Researcher: The target is a DUF1737 domain-containing protein from Sarumanvirus, possibly just one domain of it: MKRVAIDYLVLGEHGQSLSEFERVVLKHLLRGYELVGGPWHDPQRGCMRQAVVEYQDSEPATQHVQD

The starting nanobody, numbered sequentially rather than by an antibody scheme, is: QVQLVESGGGLVQPGGSLRLSCAASGSISSNSRRGWYRQAPGKQRELVAHITSDGTIYYADSVKGRFTISRDNAKNTVYLQMNSLKPEDTAVYYCNERIRDSRLVNDNDDDNGDSWGQGTQVTVSS

A model of the two together, with the target as the first chain:
Amino acid sequence: MKRVAIDYLVLGEHGQSLSEFERVVLKHLLRGYELVGGPWHDPQRGCMRQAVVEYQDSEPATQHVQD
Amino acid sequence: QVQLVESGGGLVQPGGSLRLSCAASGSISSNSRRGWYRQAPGKQRELVAHITSDGTIYYADSVKGRFTISRDNAKNTVYLQMNSLKPEDTAVYYCNERIRDSRLVNDNDDDNGDSWGQGTQVTVSS
Repeated sequence: MKRVAIDYLVLGEHGQSLSEFERVVLKHLLRGYELVGGPWHDPQRGCMRQAVVEYQDSEPATQHVQD
Repeated sequence: QVQLVESGGGLVQPGGSLRLSCAASGSISSNSRRGWYRQAPGKQRELVAHITSDGTIYYADSVKGRFTISRDNAKNTVYLQMNSLKPEDTAVYYCNERIRDSRLVNDNDDDNGDSWGQGTQVTVSS
């Protein structure tokens, strides 16, 4: 069984309070996203950021040619 | 509130084709993901394909090359063209809209930003 990344987001928006940002991150965790690293401050936008990824278990591909 | 209505399911022979449609009424998110999940008897629901508002597409490995997701923004409809169908594709197919907007909070919506259709049965059998 192989974990395959099926979605990736960087959360955070200009104008969000810290509590709004925290709720958005929690909502994504509850949907099955996982954190990628810790949050950071984006000084150009004046907001916090958090990367998240969603995985799905997948069967290995049966035919795969090299890149 | 967004309502999703699937259509296009049915019974087909292996190697056949079907086209699923998912019409939406009233989308309000500027950053959303629309897609198709399926659930076979005794199995967990799995993502089949999705398309984001900016046009980024994902396919599960099991359907890549056989299924095509597309969107008609004028009709607010997402399609799944399913070709070369196999018995293992038999499942109830659900369309989904997931809000990906980073401003999303739970103050206006009990579904945490996910909306689901009722499901349409696809059966692939000799």

Where does it sit?

Modeller: It covers target strand residues Ile6, Asp7 and Glu54, the loop from Glu13 to Gln16, and a helical face from Glu20 to Arg31. The binder's CDR1, CDR2 and framework meet the strands, while CDR3 reaches all three regions. Every structure and change in binding here is predicted, not measured. Each mutant is compared with the reference, the best design so far.

Researcher: What do p.Ile99Pro and p.Val105Leu do in CDR3? Ile99 makes a backbone hydrogen bond to target Arg31, and Val105 only grazes the helix.

Modeller: The mutant ranks about level and is set aside. Pro99 keeps the bond, which needs no particular side chain, and Leu105 finds no steady partner.

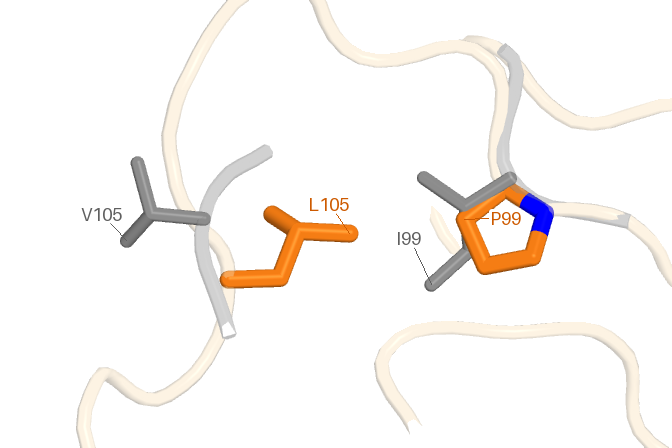
Substitutions p.Ile99Pro and p.Val105Leu, with old side chains gray, new ones orange, and no target residues (otherwise blue) near enough to draw. Throughout, dashed lines are the polar contacts of just the one model drawn; the discussion ignores those that don't recur across predictions.

Researcher: And p.Arg103Trp with p.Asn106Ser? Arg103 lies against target Glu13, while Asn106 has no lasting contact.

Modeller: The ranking hardly moves, so the reference stays. Trp103 touches target Glu13 and Gln16, and Ser106's backbone bonds to target Lys27, without evident benefit.

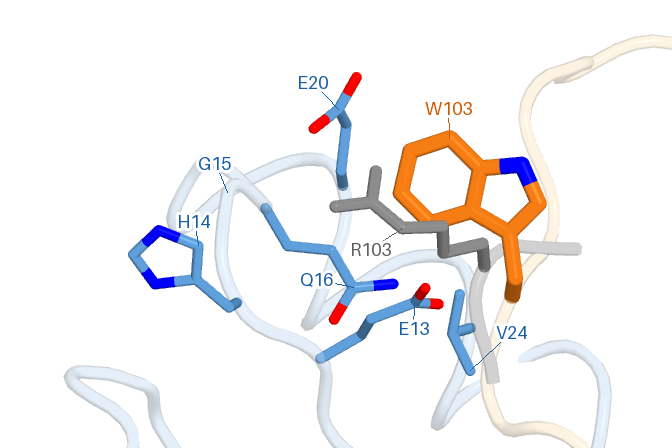
Substitution p.Arg103Trp near target Glu13, Gly15 and Gln16.

Researcher: Neither Asp107 nor Asp109 in CDR3 holds the target steadily. What about p.Asp107Lys and p.Asp109Met?

Modeller: This ranks higher and becomes the reference. Lys107 rests on target Arg23, and Met109 on Arg23, Leu26 and Lys27. Longer side chains probably suit the greasy stems of those basic helix residues.

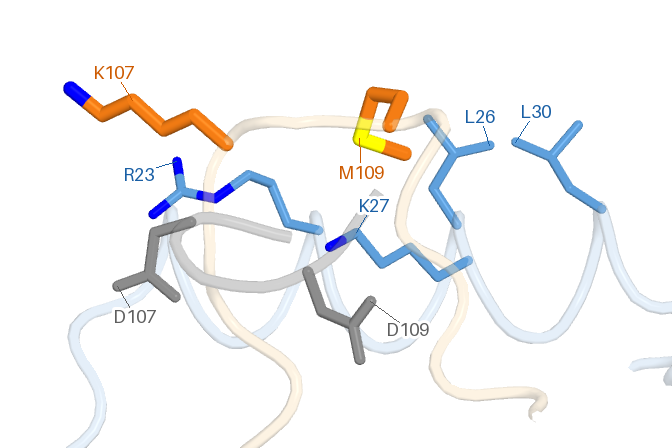
Substitutions p.Asp107Lys and p.Asp109Met beside target Arg23, Leu26 and Lys27.

Researcher: Next are p.Arg33Val and p.Ser102Gly. Arg33 in CDR1 forms salt bridges with target Asp7 and Glu54; Ser102 in CDR3 now lacks a stable contact.

Modeller: It ranks far lower, with no reliable placement on the target. Valine cannot pair with those acids, a likely cause, though glycine may also loosen the loop.

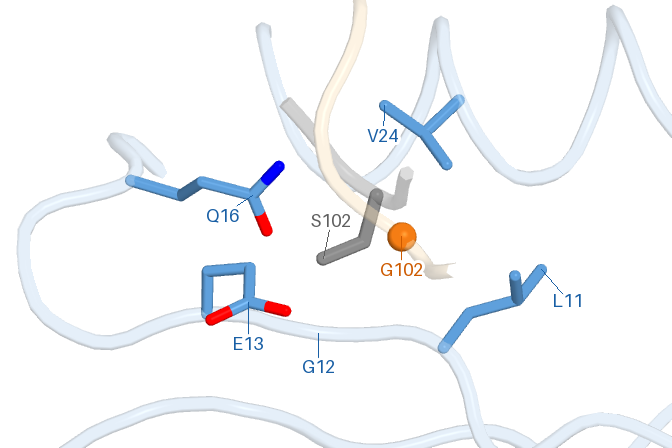
Substitution p.Ser102Gly near target Glu13 and Gln16.

Researcher: How about p.Arg33Ser with p.Asn106Lys? Arg33 bridges the two acids, and Asn106 now hydrogen-bonds to target Lys27.

Modeller: The mutant falls far lower, and its position is uncertain. Serine is polar but short and uncharged, so the missing arginine is the shared suspect.

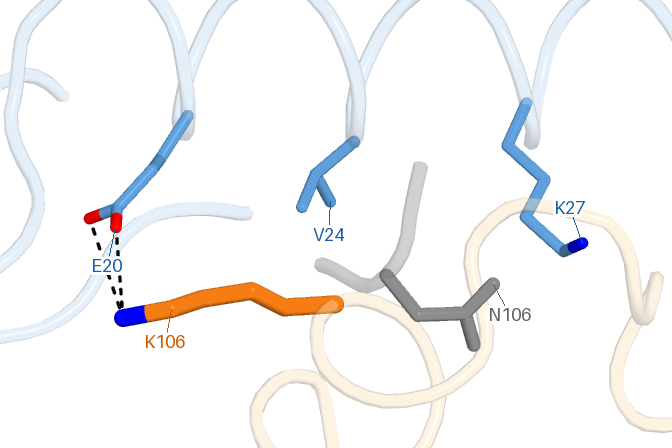
Substitution p.Asn106Lys near target Glu20, Val24 and Lys27.

Researcher: Then p.Arg33Glu and p.Leu104Phe, replacing that same arginine and a CDR3 leucine lying on target Lys27 and Arg31?

Modeller: Far lower, with no trustworthy complex. Glutamate would be expected to repel target Asp7 and Glu54; the phenylalanine's own effect cannot be separated.

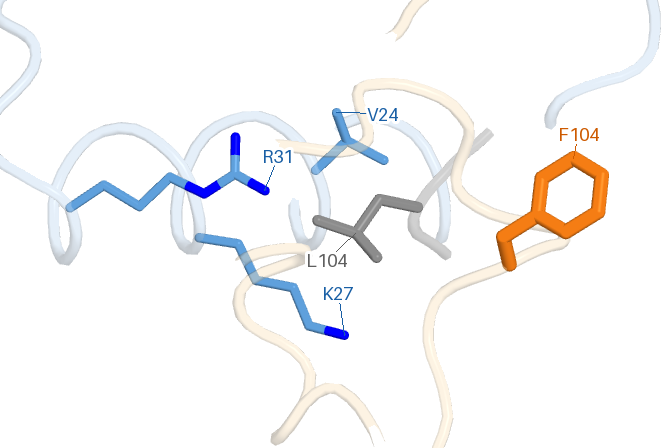
Substitution p.Leu104Phe near target Val24, Lys27 and Arg31.

Researcher: Consider p.Tyr58Phe and p.Arg100Val. Tyr58 in CDR2 covers target Val4 and Ile6; Arg100 pairs with target Asp7 and touches Leu9.

Modeller: The pair ranks far lower and yields no dependable pose. Losing a charge partner for target Asp7 seems costlier than losing a hydroxyl, but neither change is isolated.

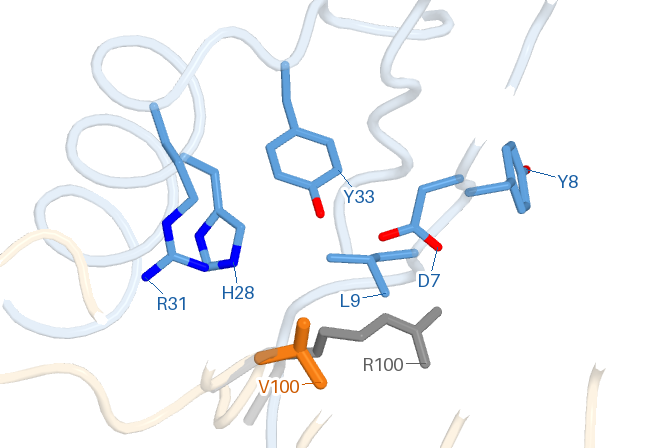
Substitution p.Arg100Val near target Asp7 and Leu9.

Researcher: What of p.Asn108Asp and p.Met109Asp? Asn108's backbone bonds to target Lys27, and Met109 lies across Arg23, Leu26 and Lys27.

Modeller: That ranks lower and is dropped. Asp108 only brushes target Lys27, and Asp109 loses steady contact. Although this helix is basic, packing here appears more useful than negative charge.

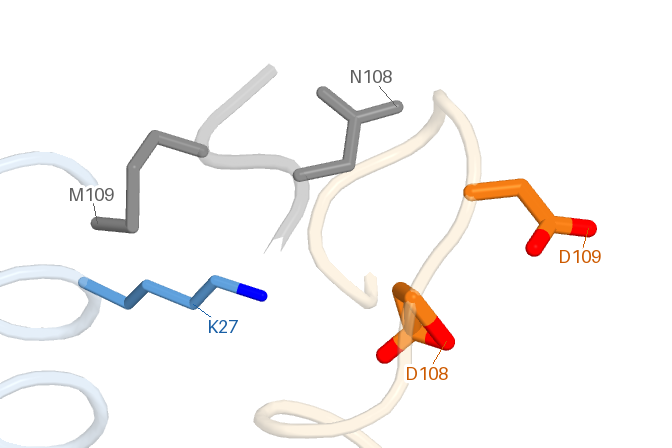
Substitutions p.Asn108Asp and p.Met109Asp near target Lys27.

Researcher: What if p.Arg103Trp accompanies p.Val105Leu? Arg103 currently has no firm partner; Val105 touches target Glu20 and Val24 and bonds to Arg23 through its backbone.

Modeller: Together they rank higher and are carried forward. The pose shifts: Trp103 spreads over target Glu13, Gly15 and Gln16, hydrogen-bonding to Glu13, while Leu105 meets target Lys27 and Arg31. Both appeared earlier in level mutants, so the gain may depend on their pairing or on Lys107 and Met109.

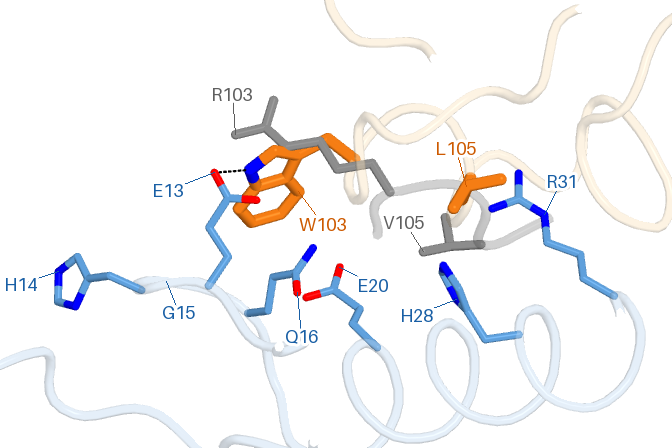
Substitutions p.Arg103Trp and p.Val105Leu near target Glu13, Gln16 and Arg31.

Researcher: Take p.Arg98Gln and p.Ile99Tyr. Arg98 pairs with target Glu54, bonds to Tyr33 and lies against like-charged Arg31, which Ile99's backbone also holds.

Modeller: The result ranks lower. Gln98 still meets target Arg31 and Tyr33, and Tyr99 keeps the backbone bond, but the salt bridge disappears. It may be worth more than relief from the repulsion.

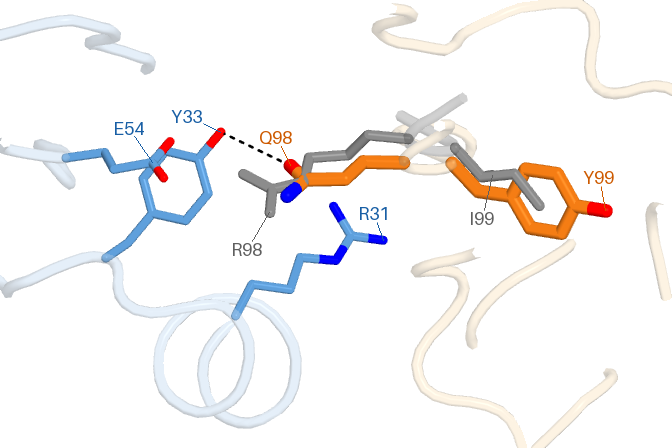
Substitutions p.Arg98Gln and p.Ile99Tyr beside target Arg31, Tyr33 and Glu54.

Researcher: And p.Trp103Arg with p.Asn106Asp? Trp103 covers the target loop; Asn106 touches target Glu20 and bonds to Arg23.

Modeller: Lower, so both are discarded. Arg103 finds no steady hold, and Asp106 makes a backbone bond to target Lys27 instead. This fits the broad ring mattering, though the aspartate could contribute.

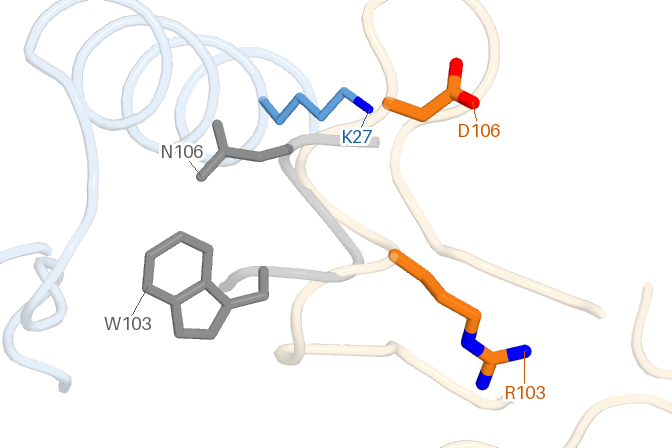
Substitutions p.Trp103Arg and p.Asn106Asp near target Lys27.

Researcher: Now p.His50Tyr and p.Asn106Ser. His50 in CDR2 bonds to the backbone of target Ile6, and Asn106 meets target Glu20 and Arg23.

Modeller: This mutant ranks higher and takes over as reference. Tyr50 keeps the Ile6 bond and adds one to target Asp7, while Ser106 retains both helix partners. Tyrosine's longer reach plausibly helps, but serine may share the credit.

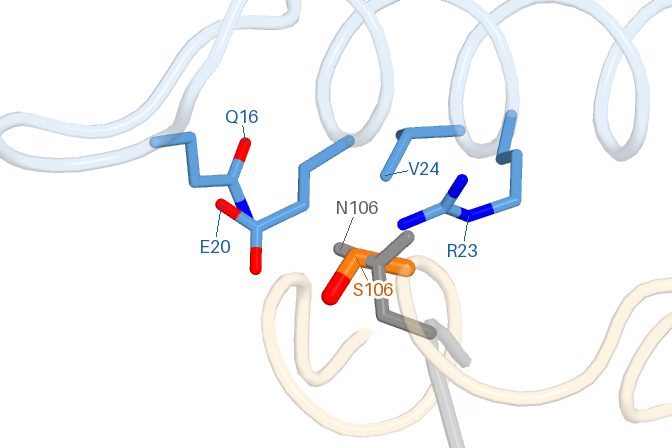
Substitution p.Asn106Ser beside target Glu20 and Arg23.

Researcher: What follows from p.Ser102Leu and p.Asp114Thr? Ser102 hydrogen-bonds to target Gln16, and Asp114 in CDR3 skims target Arg31.

Modeller: It ranks much the same and is not kept. Leu102 preserves the backbone bond and contacts target Leu11, Gly12 and Glu13, perhaps offsetting serine's lost side-chain bond. Thr114 stays peripheral.

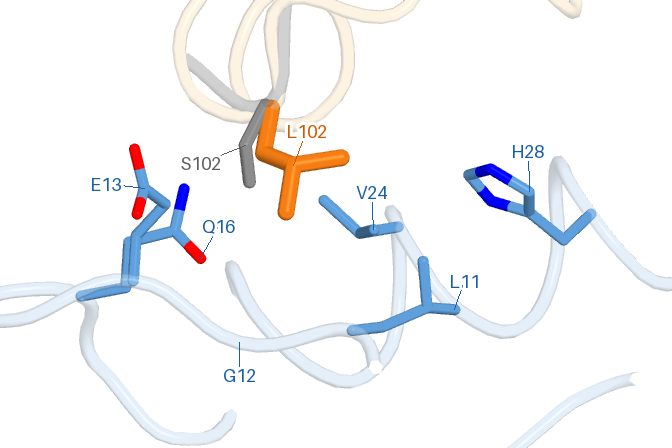
Substitution p.Ser102Leu beside target Leu11, Gly12, Glu13 and Gln16.

Researcher: What about p.Arg33Tyr and p.Tyr58His, at the arginine bridging target Asp7 and Glu54 and the ring on target Ile6?

Modeller: They rank far lower. The pose moves, the new tyrosine scarcely reaches target Asp7, and Tyr50 loses its bond to that acid. His58 still touches target Ile6, which points toward the lost salt bridges.

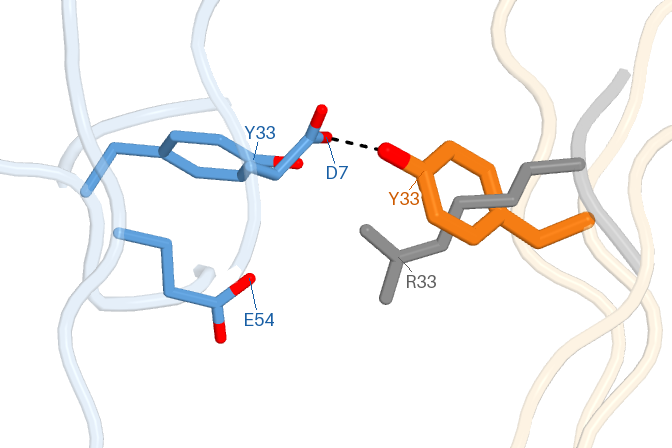
Substitution p.Arg33Tyr near target Asp7, Tyr33 and Glu54.

Researcher: And p.Ser106Asp with p.Met109Asp? Ser106 meets target Glu20 and Arg23, and Met109 leans on Arg23.

Modeller: The ranking is lower. Asp106 gains a salt bridge to target Arg23 but sits near negative Glu20, and Asp109 hardly touches target Lys27. Repulsion and lost packing probably outweigh the new pairing.

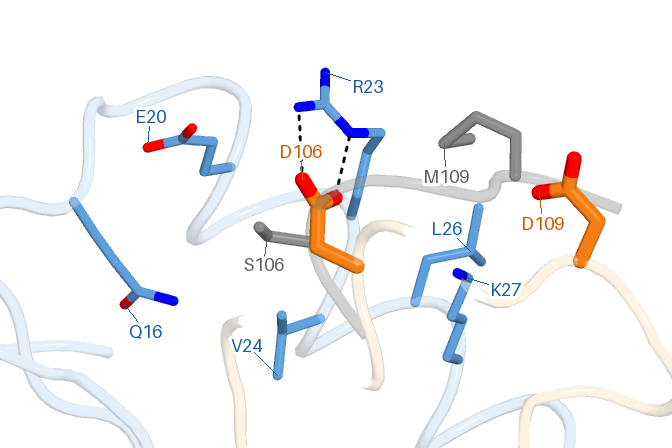
Substitutions p.Ser106Asp and p.Met109Asp near target Glu20, Arg23 and Lys27.

Researcher: How do p.Ile99Pro and p.Ser102Pro fare? Ile99 bonds to target Arg31, and Ser102 to target Gln16.

Modeller: They rank higher, giving a new reference. Both backbone bonds survive, Pro102 rests on target Glu13, and binder Asp114 gains a salt bridge to target Arg31. The prolines may stiffen CDR3 in a suitable shape, though Pro99 brought no gain in its earlier pairing.

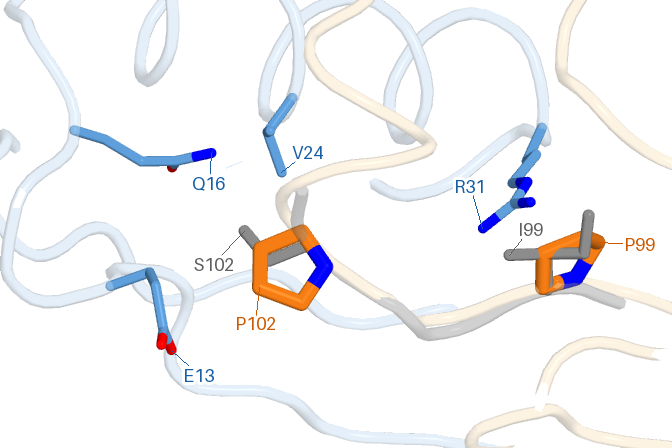
Substitutions p.Ile99Pro and p.Ser102Pro beside target Glu13, Gln16 and Arg31.

Researcher: Then p.Tyr50Phe and p.Arg98Asn? Tyr50 bonds to target Ile6 and Asp7; Arg98 pairs with target Glu54 and touches Arg31.

Modeller: That mutant ranks far lower and has no convincing pose. Phenylalanine lacks the hydroxyl and asparagine the charge, so two holds on the strands probably fail together.

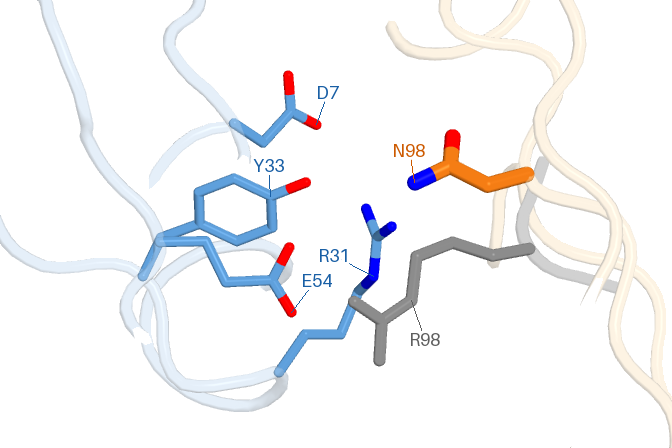
Substitution p.Arg98Asn near target Arg31 and Glu54.

Researcher: What of p.Arg33Leu and p.Pro102Gly? Arg33 holds the two acids, and Pro102 meets target Glu13 and Gln16.

Modeller: Far lower, without a reliable placement. Every replacement of binder Arg33 comes with a large drop, strongly suggesting its salt bridges matter, although each has a companion substitution.

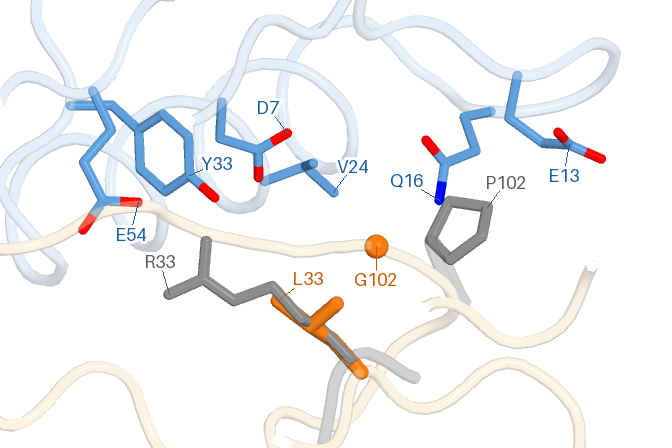
Substitutions p.Arg33Leu and p.Pro102Gly near target Asp7, Glu54, Glu13 and Gln16.

Researcher: And p.Tyr58His with p.Asn112Leu? Tyr58 lies on target Ile6; Asn112 in CDR3 touches target Leu30 and Arg31, with a backbone bond to the latter.

Modeller: It ranks lower. His58 keeps its contact and Leu112 adds target Lys27, while binder Lys107 loses its bond to Lys27. The contacts do not clearly explain the drop.

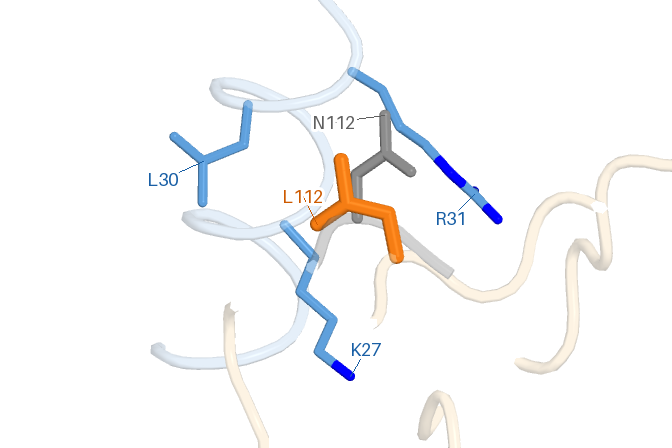
Substitution p.Asn112Leu beside target Lys27, Leu30 and Arg31.

Researcher: Which design is best overall?

Modeller: The reference carrying p.His50Tyr, p.Ile99Pro, p.Ser102Pro, p.Arg103Trp, p.Val105Leu, p.Asn106Ser, p.Asp107Lys and p.Asp109Met ranks far higher than the start, with a confidently predicted interface. Its sequence is: QVQLVESGGGLVQPGGSLRLSCAASGSISSNSRRGWYRQAPGKQRELVAYITSDGTIYYADSVKGRFTISRDNAKNTVYLQMNSLKPEDTAVYYCNERPRDPWLLSKNMDDNGDSWGQGTQVTVSS

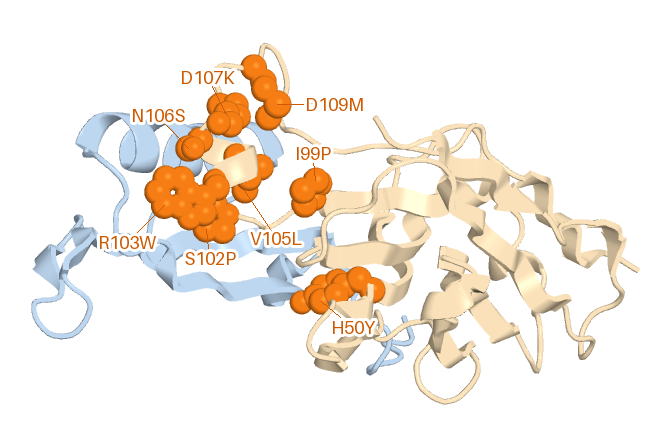
The final complex, with the target pale blue, the binder pale orange, and side chains differing from the start as orange spheres.

Researcher: So what does this target want from a binder?

Modeller: The predictions favor arginines at binder positions 33, 98 and 100 facing target Asp7 and Glu54, with Tyr50 hydrogen-bonding to the same strand region and Tyr58 covering target Ile6. Along the target loop, they favor a broad ring at 103 and proline at 102, accompanied by proline at 99. Against the target helix, they favor hydrophobic Leu105 and Met109, small Ser106 and long Lys107. They argue against removing those arginines, or placing aspartate at 106 or 109 merely because the helix is basic. Since the substitutions come in pairs, each single preference remains an inference.